# Mutating a nanobody against a Pseudomonas MalT-like TPR protein

The target is a MalT-like TPR region domain-containing protein from Pseudomonas.

Target sequence: MIETKAHVGLLCVQSLQGSVDNPRLLGDELSHRNVIMDAAVVCERLWMQFGTWLNHERSLYLCALTFNRFGQWQSALDSAGKALVIIESNGVEEVDRAFLLLQVSKACQGLGNRGSADEALHAADRIAQGFDSQLSRWFLDVRSKLKVADFVPAD

Starting nanobody (numbered sequentially, not by an antibody scheme): QVQLQESGGGLVQPGGSLRLSCAASGRSLSTYDASWFRQAPGKEREFVATADFNGLLTFYADSVQGRFTVSRDNAKNTVYLQMNSLKPEDTAVYYCAISPFNLRGGGYPYWGQGTQVTVSS

In silico complex, binder last:
């Protein structure tokens, strides 16, 4: 039963990754937004019942990514904030912390809180100064895609 | 600084077995997910298998389910792919990839150079 719950969570993660990488699924992703968001919440509820603090914060990280993907800024901020508290209480995952702070920045931009968005981005950049070149390239790629204006459809 | 080195590839007859290894240096794998991908000539790279950071959760592509087993030894900083009942369609270059927890496609910042697996009679 615990292994089954954990595998459901992994399938949710892989499904979200698969939809981003498959052009045939891009239109389906938008038409299935509520199902995708519900899957992230189910994964969170299942992973909170097993594993370590890493599983717990990563389930909230999944929610934050998903909510930001679909413009649910406050829900993304709440999920990312809870994940950061879990990390701070356990103190050993700086890579997750940096990427979570990028999600905080995006959510704050969506809410119109520029000062908080800039503070979160600066905090993420500080952590990323310790990344090797391969991880830094990936961090900068994700960072370059945070602008809400590029994400919110007005055209 | 992170280097991933695959080994264990080679030529094998259909029905045979191979065990691939991926040794990491420059960074501990203990909080990272590890995956195997493969690419046949003229085809897109495809997912094969994944093991989460502590090895408790594994996931396989349908085409290899029941034949391949992914495992890891975090103390040796190494990931393995046991490949049984090999078929000609398994012929490909196999790549090891390591990532922090990540939901976007193509989100593997660390890749090995690949090891060739050839299945032919």
């Amino acid at each position: 039963m615990i292994e089954t719950k954990a595998h459901v969570g992994l399938l949710c993660v892989q499904s979200l990754q698969g939809s981003v990488d498959n052009p045939r699924l891009l239109g389906d992703e938008l038409s299935h937004r509520n199902v995708i968001m519900d899957a992230a919440v189910v994964c969170e509820r299942l992973w909170m019942q097993f594993g370590t603090w890493l599983n717990h914060e990563r389930s909230l990280y999944l929610c934050a990514l998903t909510f930001n993907r679909f413009g649910q800024w406050q829900s993304a901020l709440d999920s990312a904030g809870k994940a950061l508290v879990i990390i701070e209480s356990n103190g050993v995952e700086e890579v997750d912390r940096a990427f979570l702070l990028l999600q905080v920045s995006k959510a704050c931009q969506g809410l119109g809180n520029r000062g908080s968005a800039d503070e979160a981005l600066h905090a993420a950049d500080r952590i990323a100064q310790g990344f090797d070149s391969q991880l830094s390239r990936w961090f900068l790629d994700v960072r370059s895609k945070l602008k809400v204006a590029d994400f919110v459809p007005a055209d | 600084q992170v280097q991933l080195q695959e080994s264990g590839g080679g030529l094998v007859q259909p029905g045979g077995s191979l065990r691939l290894s991926c040794a990491a240096s420059g960074r501990s794998l203990s909080t990272y997910d590890a995956s195997w991908f493969r690419q046949a000539p003229g085809k897109e790279r495809e997912f094969v298998a994944t093991a989460d950071f502590n090895g408790l959760l594994t996931f396989y592509a349908d085409s290899v389910q029941g034949r391949f087993t992914v495992s890891r030894d975090n103390a040796k900083n190494t990931v393995y792919l046991q490949m049984n009942s090999l078929k000609p369609e398994d012929t490909a270059v196999y790549y090891c990839a390591i990532s922090p927890f990540n939901l976007r496609g193509g989100g593997y910042p660390y890749w090995g150079q690949g090891t060739q697996v050839t299945v032919s009679s």

Every structure and binding outcome here comes from computation, not experiment.

## 1. Thr31Asp/Leu57Gly

In CDR1, Thr31 touches target Leu54 and hydrogen-bonds to Arg58 and Glu93. In CDR2, Leu57 rests against target Ala6 and Trp47. Is this mutant predicted to bind more firmly than the starting design?

Result: No, far less firmly, with no reliable pose. Aspartate may repel target Glu93, while glycine gives up a hydrophobic side chain. The starting design remains the current lead.

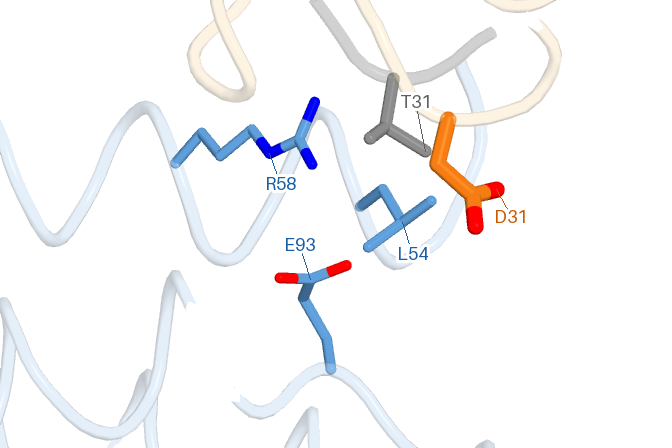
Thr31Asp beside target Leu54, Arg58 and Glu93, with the old side chain gray, the new one orange and target residues blue. Only one of the repeated predictions is pictured each time, with dashes for its possible hydrogen bonds; only those that persist from model to model count as bonds in the text.

## 2. Leu57Ile/Tyr110Arg

Leu57 meets target Ala6 and Trp47, while CDR3's Tyr110 hydrogen-bonds to target Asp132 and lies along Gln134. Is this mutant a worse predicted binder than the current lead?

Result: Yes, far worse, and its placement is uncertain. Arginine could pair with target Asp132, but the lost ring or isoleucine's different branching may matter more.

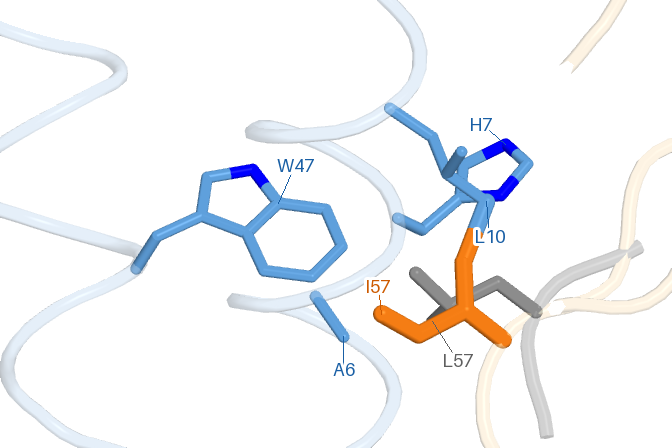
Leu57Ile with target Ala6, His7, Leu10 and Trp47.

## 3. Phe53Tyr/Gly106Asn/Pro109Gln/Tyr110Gln

CDR2's Phe53 contacts target Leu54 and Asn55, and Gly106's backbone bonds to target Asp21. Pro109 and Tyr110 cover target Leu135, Trp138, Asp132 and Gln134. Do these mutations leave predicted binding unchanged?

Result: No, it drops sharply, and no dependable pose emerges. Trading both CDR3 rings for flexible, polar glutamines plausibly weakens packing.

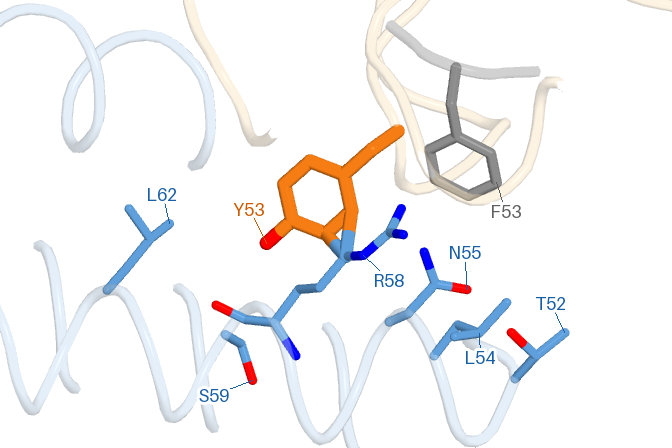
Phe53Tyr near target Thr52, Leu54, Asn55 and Arg58.

## 4. Phe53His/Ser99Gly

Phe53 leans on target Leu54 and Asn55, and CDR3's Ser99 grazes target Trp138. With these swaps, does the modelled nanobody hold on any differently?

Result: Yes, it holds on better and becomes the current lead. His53 keeps target Leu54 and hydrogen-bonds to Thr52, while Gly99 makes no lasting contact. A polar ring may suit this partly polar patch, though glycine could also help the loop settle.

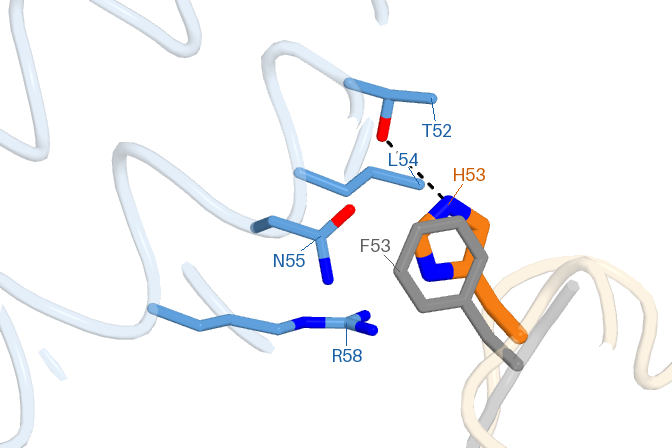
Phe53His with target Thr52, Leu54, Asn55 and Arg58.

## 5. Arg104Leu

In the current lead, CDR3's Arg104 only brushes target Gln17. True or false: Arg104Leu boosts predicted affinity.

Result: True, it goes up, and the mutation is kept. The pose shifts, with Leu104 meeting target Leu62 and bonding through its backbone to Gln17. Binder Phe101 gains target Asp96 and Phe99, and Pro100's backbone reaches target Arg58, although some other contacts lapse. The benefit probably comes partly from reseating the loop.

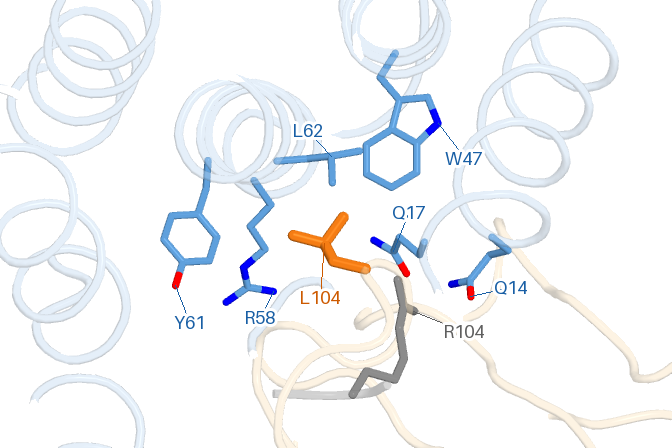
Arg104Leu near target Gln17, Tyr61 and Leu62, with the old binder superposed on the new pose.

## 6. Leu104Tyr/Gly106Glu

Leu104 contacts target Gln17 and Leu62, while Gly106 skims target Asp21. Does this mutant improve predicted binding?

Result: No, it is a regression. Tyr104 lies against target Leu65, and Glu106 scarcely reaches target Lys145. Binder Phe101 loses target Phe99 and Trp138, suggesting that the bulkier residues unsettle the loop.

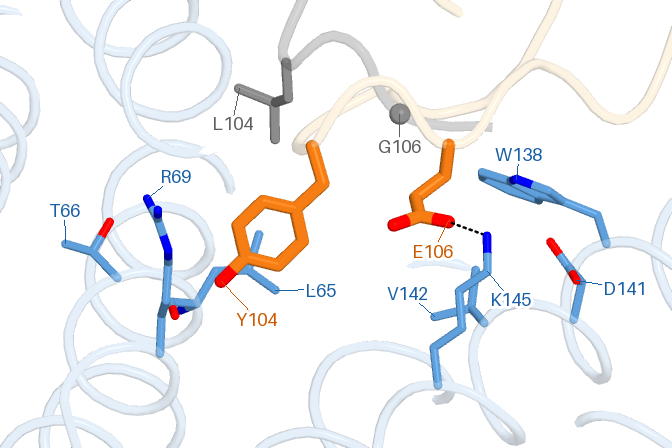
Leu104Tyr/Gly106Glu near target Leu65, Trp138 and Lys145, with the old binder superposed.

## 7. Gly107Asp

The backbone of CDR3's Gly107 hydrogen-bonds to target Asp21. Does Gly107Asp leave the modelled target bound more firmly?

Result: No, less firmly. Asp107 hydrogen-bonds to target Trp138 but gives up Asp21 and sits near the like-charged Asp141. In this version of the loop, the exchange apparently does not pay.

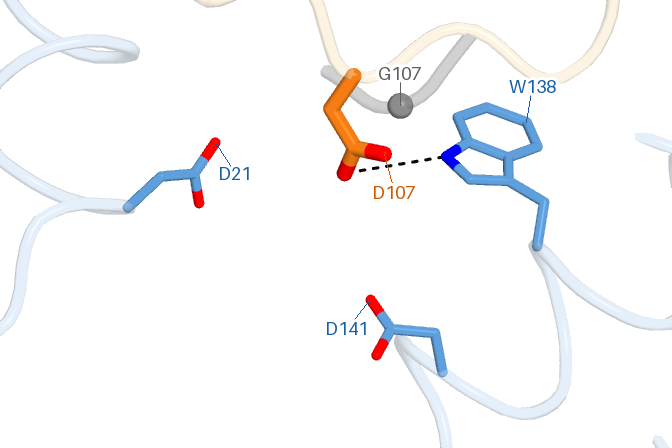
Gly107Asp with target Asp21, Trp138 and Asp141.

## 8. Pro100Glu/Leu103Asp/Gly105Leu/Tyr110Trp

Within CDR3, Pro100 contacts target Arg58 and Trp138, and Leu103 meets target Leu10, Gln14 and Trp47. Gly105's backbone bonds to target Gln17, and Tyr110 engages target Asp132 and Gln134. Is predicted binding worse for this mutant?

Result: Yes, far worse. The pose moves, and Glu100 pairs with target Arg58 while binder Asp33 loses that same salt bridge. Glu100 also approaches target Glu93 and Asp96, and Asp103 leaves the hydrophobic patch. Repulsion and lost packing probably outweigh the new contacts of Leu105 and Trp110.

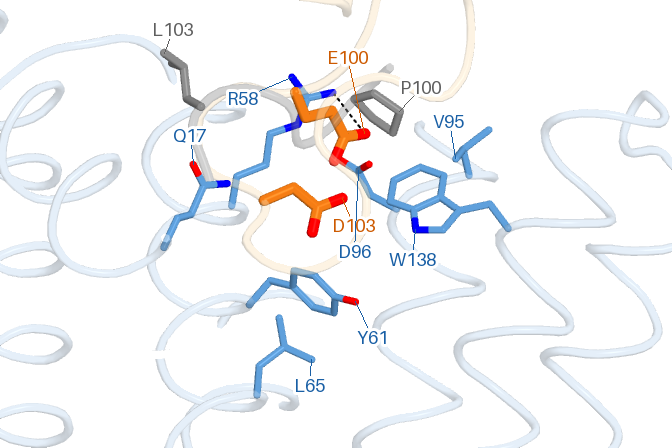
Pro100Glu/Leu103Asp near target Gln17, Arg58, Asp96 and Trp138.

## 9. Asn102Ile/Leu103Ser/Leu104Arg/Gly107Asp

Asn102 grazes target Gln14, and Leu103 contacts target Leu10, Gln14 and Trp47. Leu104 meets target Gln17 and Leu62, and Gly107 bonds to target Asp21. Is predicted binding unchanged?

Result: Yes, essentially, so the current lead stays. Ile102 and Ser103 only brush target Gln17, Arg104 rests on target Gln14, and Asp107 engages target Trp138 near Asp21 and Asp141. Binder Val2 gains a backbone bond to target Gln134. Gains and losses may cancel.

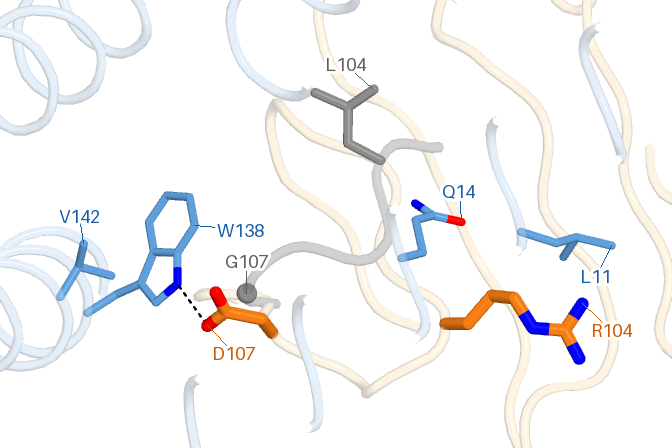
Leu104Arg/Gly107Asp near target Gln14 and Trp138, with the old binder superposed.

## 10. Asn54Leu/Asn102Asp/Leu103Ser/Pro109Val

CDR2's Asn54 lightly touches target Thr52 and Asn55, and Asn102 skims target Gln14. Leu103 meets target Leu10, Gln14 and Trp47, while Pro109 covers target Leu135 and Trp138. Does swapping these change the predicted hold?

Result: Yes, much of it is lost. Leu54 of the binder meets target Thr52 and Val109 retains proline's partners, but Asp102 and Ser103 make only glancing contact. Ser103 was tolerated in mutant 9, so the added acid or lost proline rigidity may contribute.

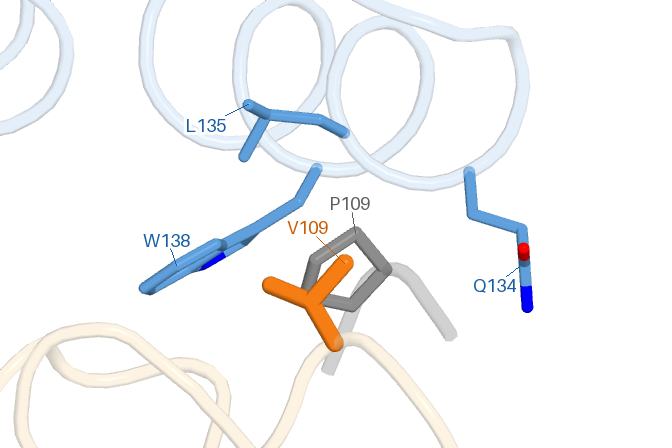
Pro109Val with target Gln134, Leu135 and Trp138.

## 11. Asn102Ile

Asn102 makes only slight contact with target Gln14. True or false: Asn102Ile alone raises predicted affinity.

Result: False, it goes down. Ile102 finds no stable partner, and the contacts do not explain the drop.

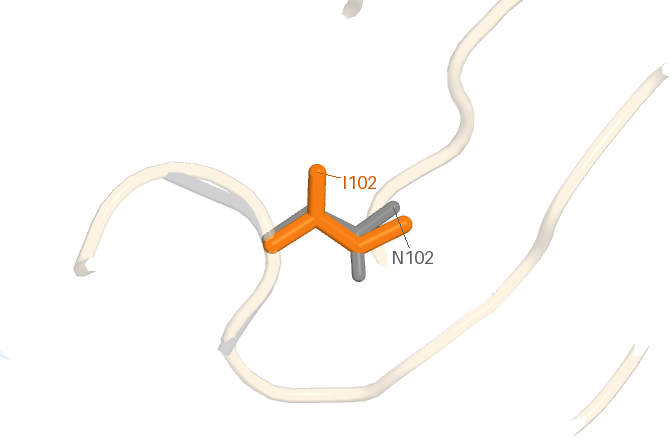
Asn102Ile, with no target residue close enough to draw.

## 12. Asp33Ser/Asn102Ile/Leu103Arg/Gly107Asp

CDR1's Asp33 forms a salt bridge with target Arg58. Asn102 grazes target Gln14, Leu103 contacts target Leu10, Gln14 and Trp47, and Gly107 bonds to target Asp21. Is this mutant a predicted improvement?

Result: Yes, and all four mutations enter the current lead. Ser33 loses the salt bridge, but Arg103 makes one with target Asp21. Ile102 nestles against target Gln17 with a backbone bond, and Asp107 engages target Trp138, still near Asp141. Asn102Ile and Gly107Asp each hurt alone, so the gain seems to depend on context, perhaps with arginine offsetting the nearby acids.

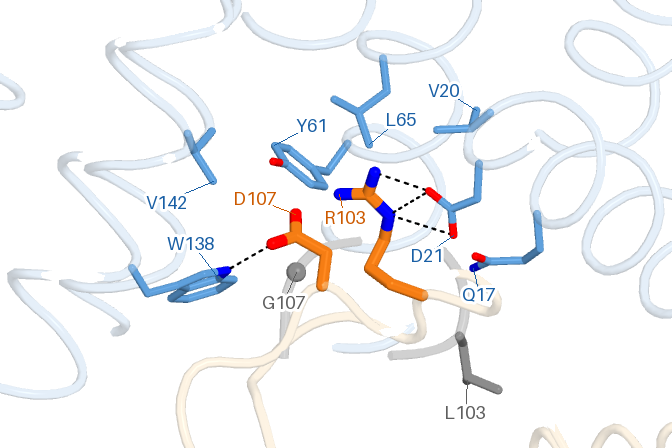
Leu103Arg/Gly107Asp near target Gln17, Asp21 and Trp138, with the old binder superposed.

## 13. Pro100Leu/Gly105His/Tyr108Phe/Tyr110Ser

Pro100 contacts target Arg58 and Trp138, and Gly105's backbone now bonds to target Asp21. Tyr108 brushes target Trp138, and Tyr110 engages target Asp132 and Gln134. Is this mutant expected to bind more firmly?

Result: No, far less firmly, with no trustworthy pose. Replacing proline and glycine may distort CDR3, and serine probably cannot match tyrosine's reach.

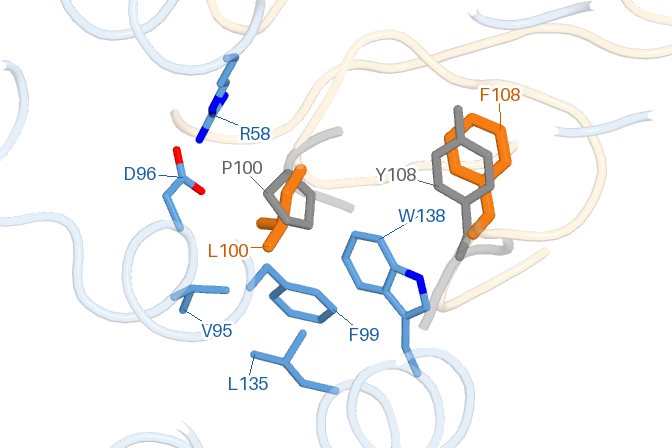
Pro100Leu/Tyr108Phe near target Arg58, Val95, Leu135 and Trp138.

## 14. Leu57His/Phe101Gln/Asp107Tyr/Tyr108Asp

Leu57 rests on target Trp47, and CDR3's Phe101 sits among target Arg58, Tyr61, Asp96, Phe99 and Trp138. Asp107 bonds to target Trp138, which Tyr108 grazes. Is this mutant a worse predicted binder?

Result: Yes, far worse, and it cannot be placed reliably. Removing Phe101's ring from an aromatic pocket is a likely contributor.

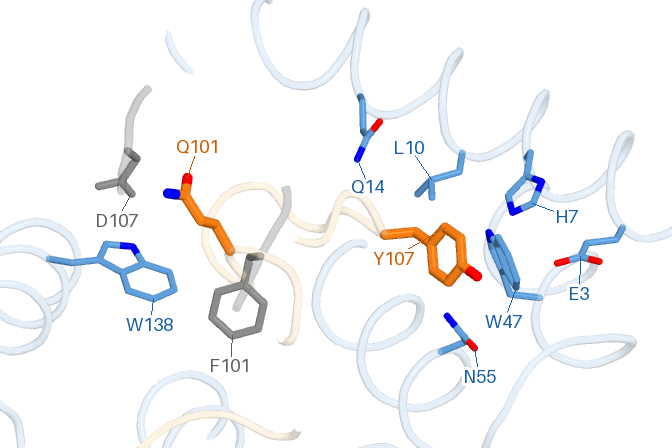
Phe101Gln/Asp107Tyr with target Leu10, Gln14, Trp47 and Trp138.

## 15. Phe101Arg/Arg103Lys

Phe101 fills the pocket lined by target Tyr61, Phe99 and Trp138, and Arg103 pairs with target Asp21. Do these mutations leave predicted binding unchanged?

Result: No, it falls steeply. Arg101 gains a salt bridge to target Asp96 but loses Trp138. Lys103 misses target Asp21 and just brushes Gln17. Positive charge alone apparently cannot replace the fit of the old side chains.

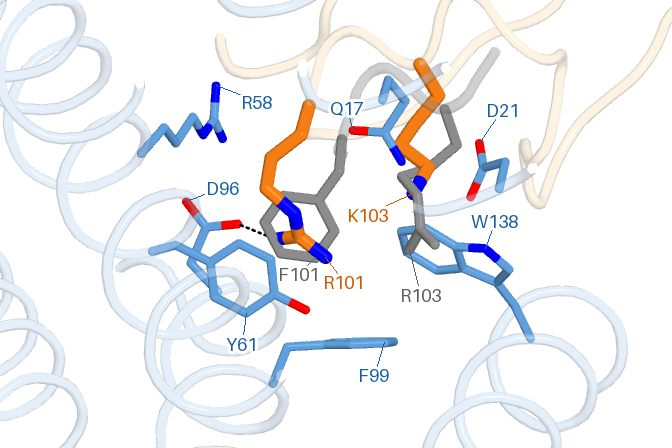
Phe101Arg/Arg103Lys near target Asp21, Tyr61, Asp96 and Trp138.

## 16. Asp52Glu/Phe101Ser/Arg103Phe/Asp107Ala

CDR2's Asp52 hydrogen-bonds to target Asn55. Phe101 occupies the aromatic pocket, Arg103 pairs with target Asp21, and Asp107 bonds to target Trp138. Does this mutant hold on any differently in the model?

Result: Yes, much more weakly. The pose shifts, with Phe103 settling near target Val13 and Trp47. Ser101 keeps only target Arg58, while Glu52 and Ala107 lack the old hydrogen bonds. The new ring seems unable to repay these losses.

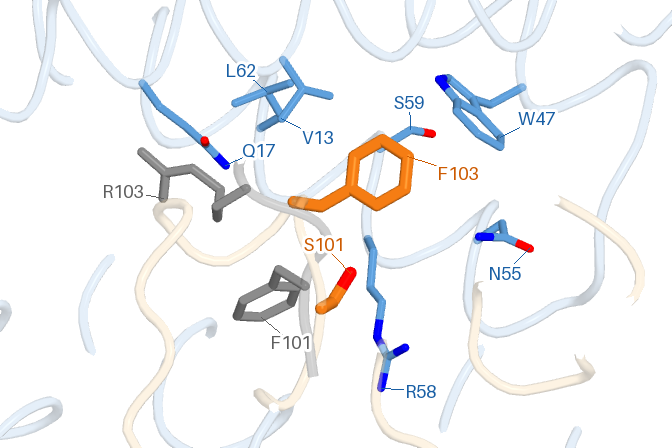
Arg103Phe/Phe101Ser near target Val13, Trp47 and Arg58, with the old binder superposed.

## 17. Tyr32Val

CDR1's Tyr32 lightly touches target Arg58, Val95 and Leu135. True or false: Tyr32Val boosts predicted affinity.

Result: False, it stays about level, and Tyr32 is retained. Val32 merely skims target Arg58, suggesting that the ring contributes little.

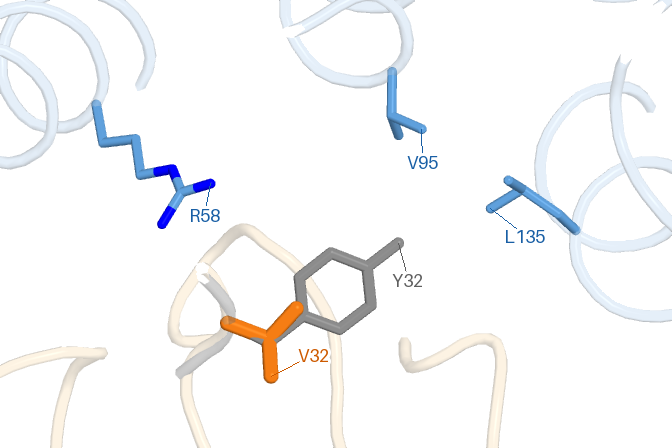
Tyr32Val with target Arg58, Val95 and Leu135.

## 18. Thr58Ser/Phe101Leu/Asp107Glu/Tyr110Ile

CDR2's Thr58 grazes target Leu10, and Phe101 fills the aromatic pocket. Asp107 and Tyr110 hydrogen-bond to target Trp138 and Asp132, respectively. Does this mutant improve predicted binding?

Result: No, it is a large regression. Ser58 still grazes target Leu10, but Leu101 reaches only target Arg58 and Tyr61. Glu107 and Ile110 lack the old hydrogen bonds. Similar size or charge seems insufficient to preserve the fit.

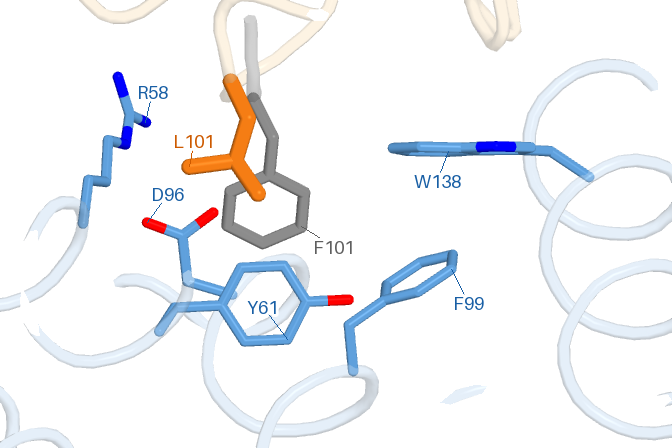
Phe101Leu with target Arg58, Tyr61, Asp96, Phe99 and Trp138.

## What does this target want from a binder?

Mutant 12 is the best design, carrying Asp33Ser/Phe53His/Ser99Gly/Asn102Ile/Leu103Arg/Arg104Leu/Gly107Asp. Its interface is modelled with confidence, and it is predicted to bind far better than the start.

Final sequence: QVQLQESGGGLVQPGGSLRLSCAASGRSLSTYSASWFRQAPGKEREFVATADHNGLLTFYADSVQGRFTVSRDNAKNTVYLQMNSLKPEDTAVYYCAIGPFIRLGGDYPYWGQGTQVTVSS

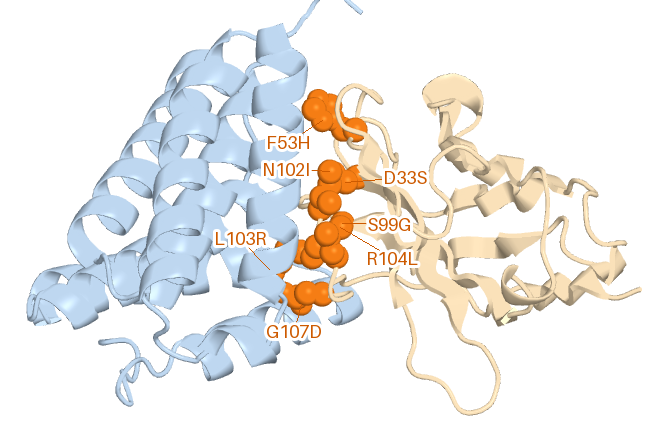
The final complex, with the target pale blue, the binder pale orange and side chains that differ from the start as orange spheres.

The predictions favor a CDR3 with Phe101 in the pocket of target Tyr61, Phe99 and Trp138, compact Pro100 and Pro109 against target Trp138, and Tyr110 bonded to target Asp132. Every mutant altering one of these fares far worse, though always with other mutations present.

Along the target's Gln17 and Asp21, the favored combination is hydrophobic Ile102 and Leu104, Arg103 for a salt bridge, and backbone hydrogen bonds, including one from Gly105. Elsewhere, the best model uses a polar ring at binder position 53 beside target Thr52, hydrophobic Leu57 and Phe59 against target Trp47 and Leu10, and Arg27 paired with target Asp132. Binder position 32 tolerates a smaller side chain.

The predictions discourage giving up aromatic packing for charge, or placing acids near target Glu93, Asp96 or Asp141 without compensation. Asp107 and Ile102 are favored only as part of the remodelled loop, so they are best judged together with their neighbors.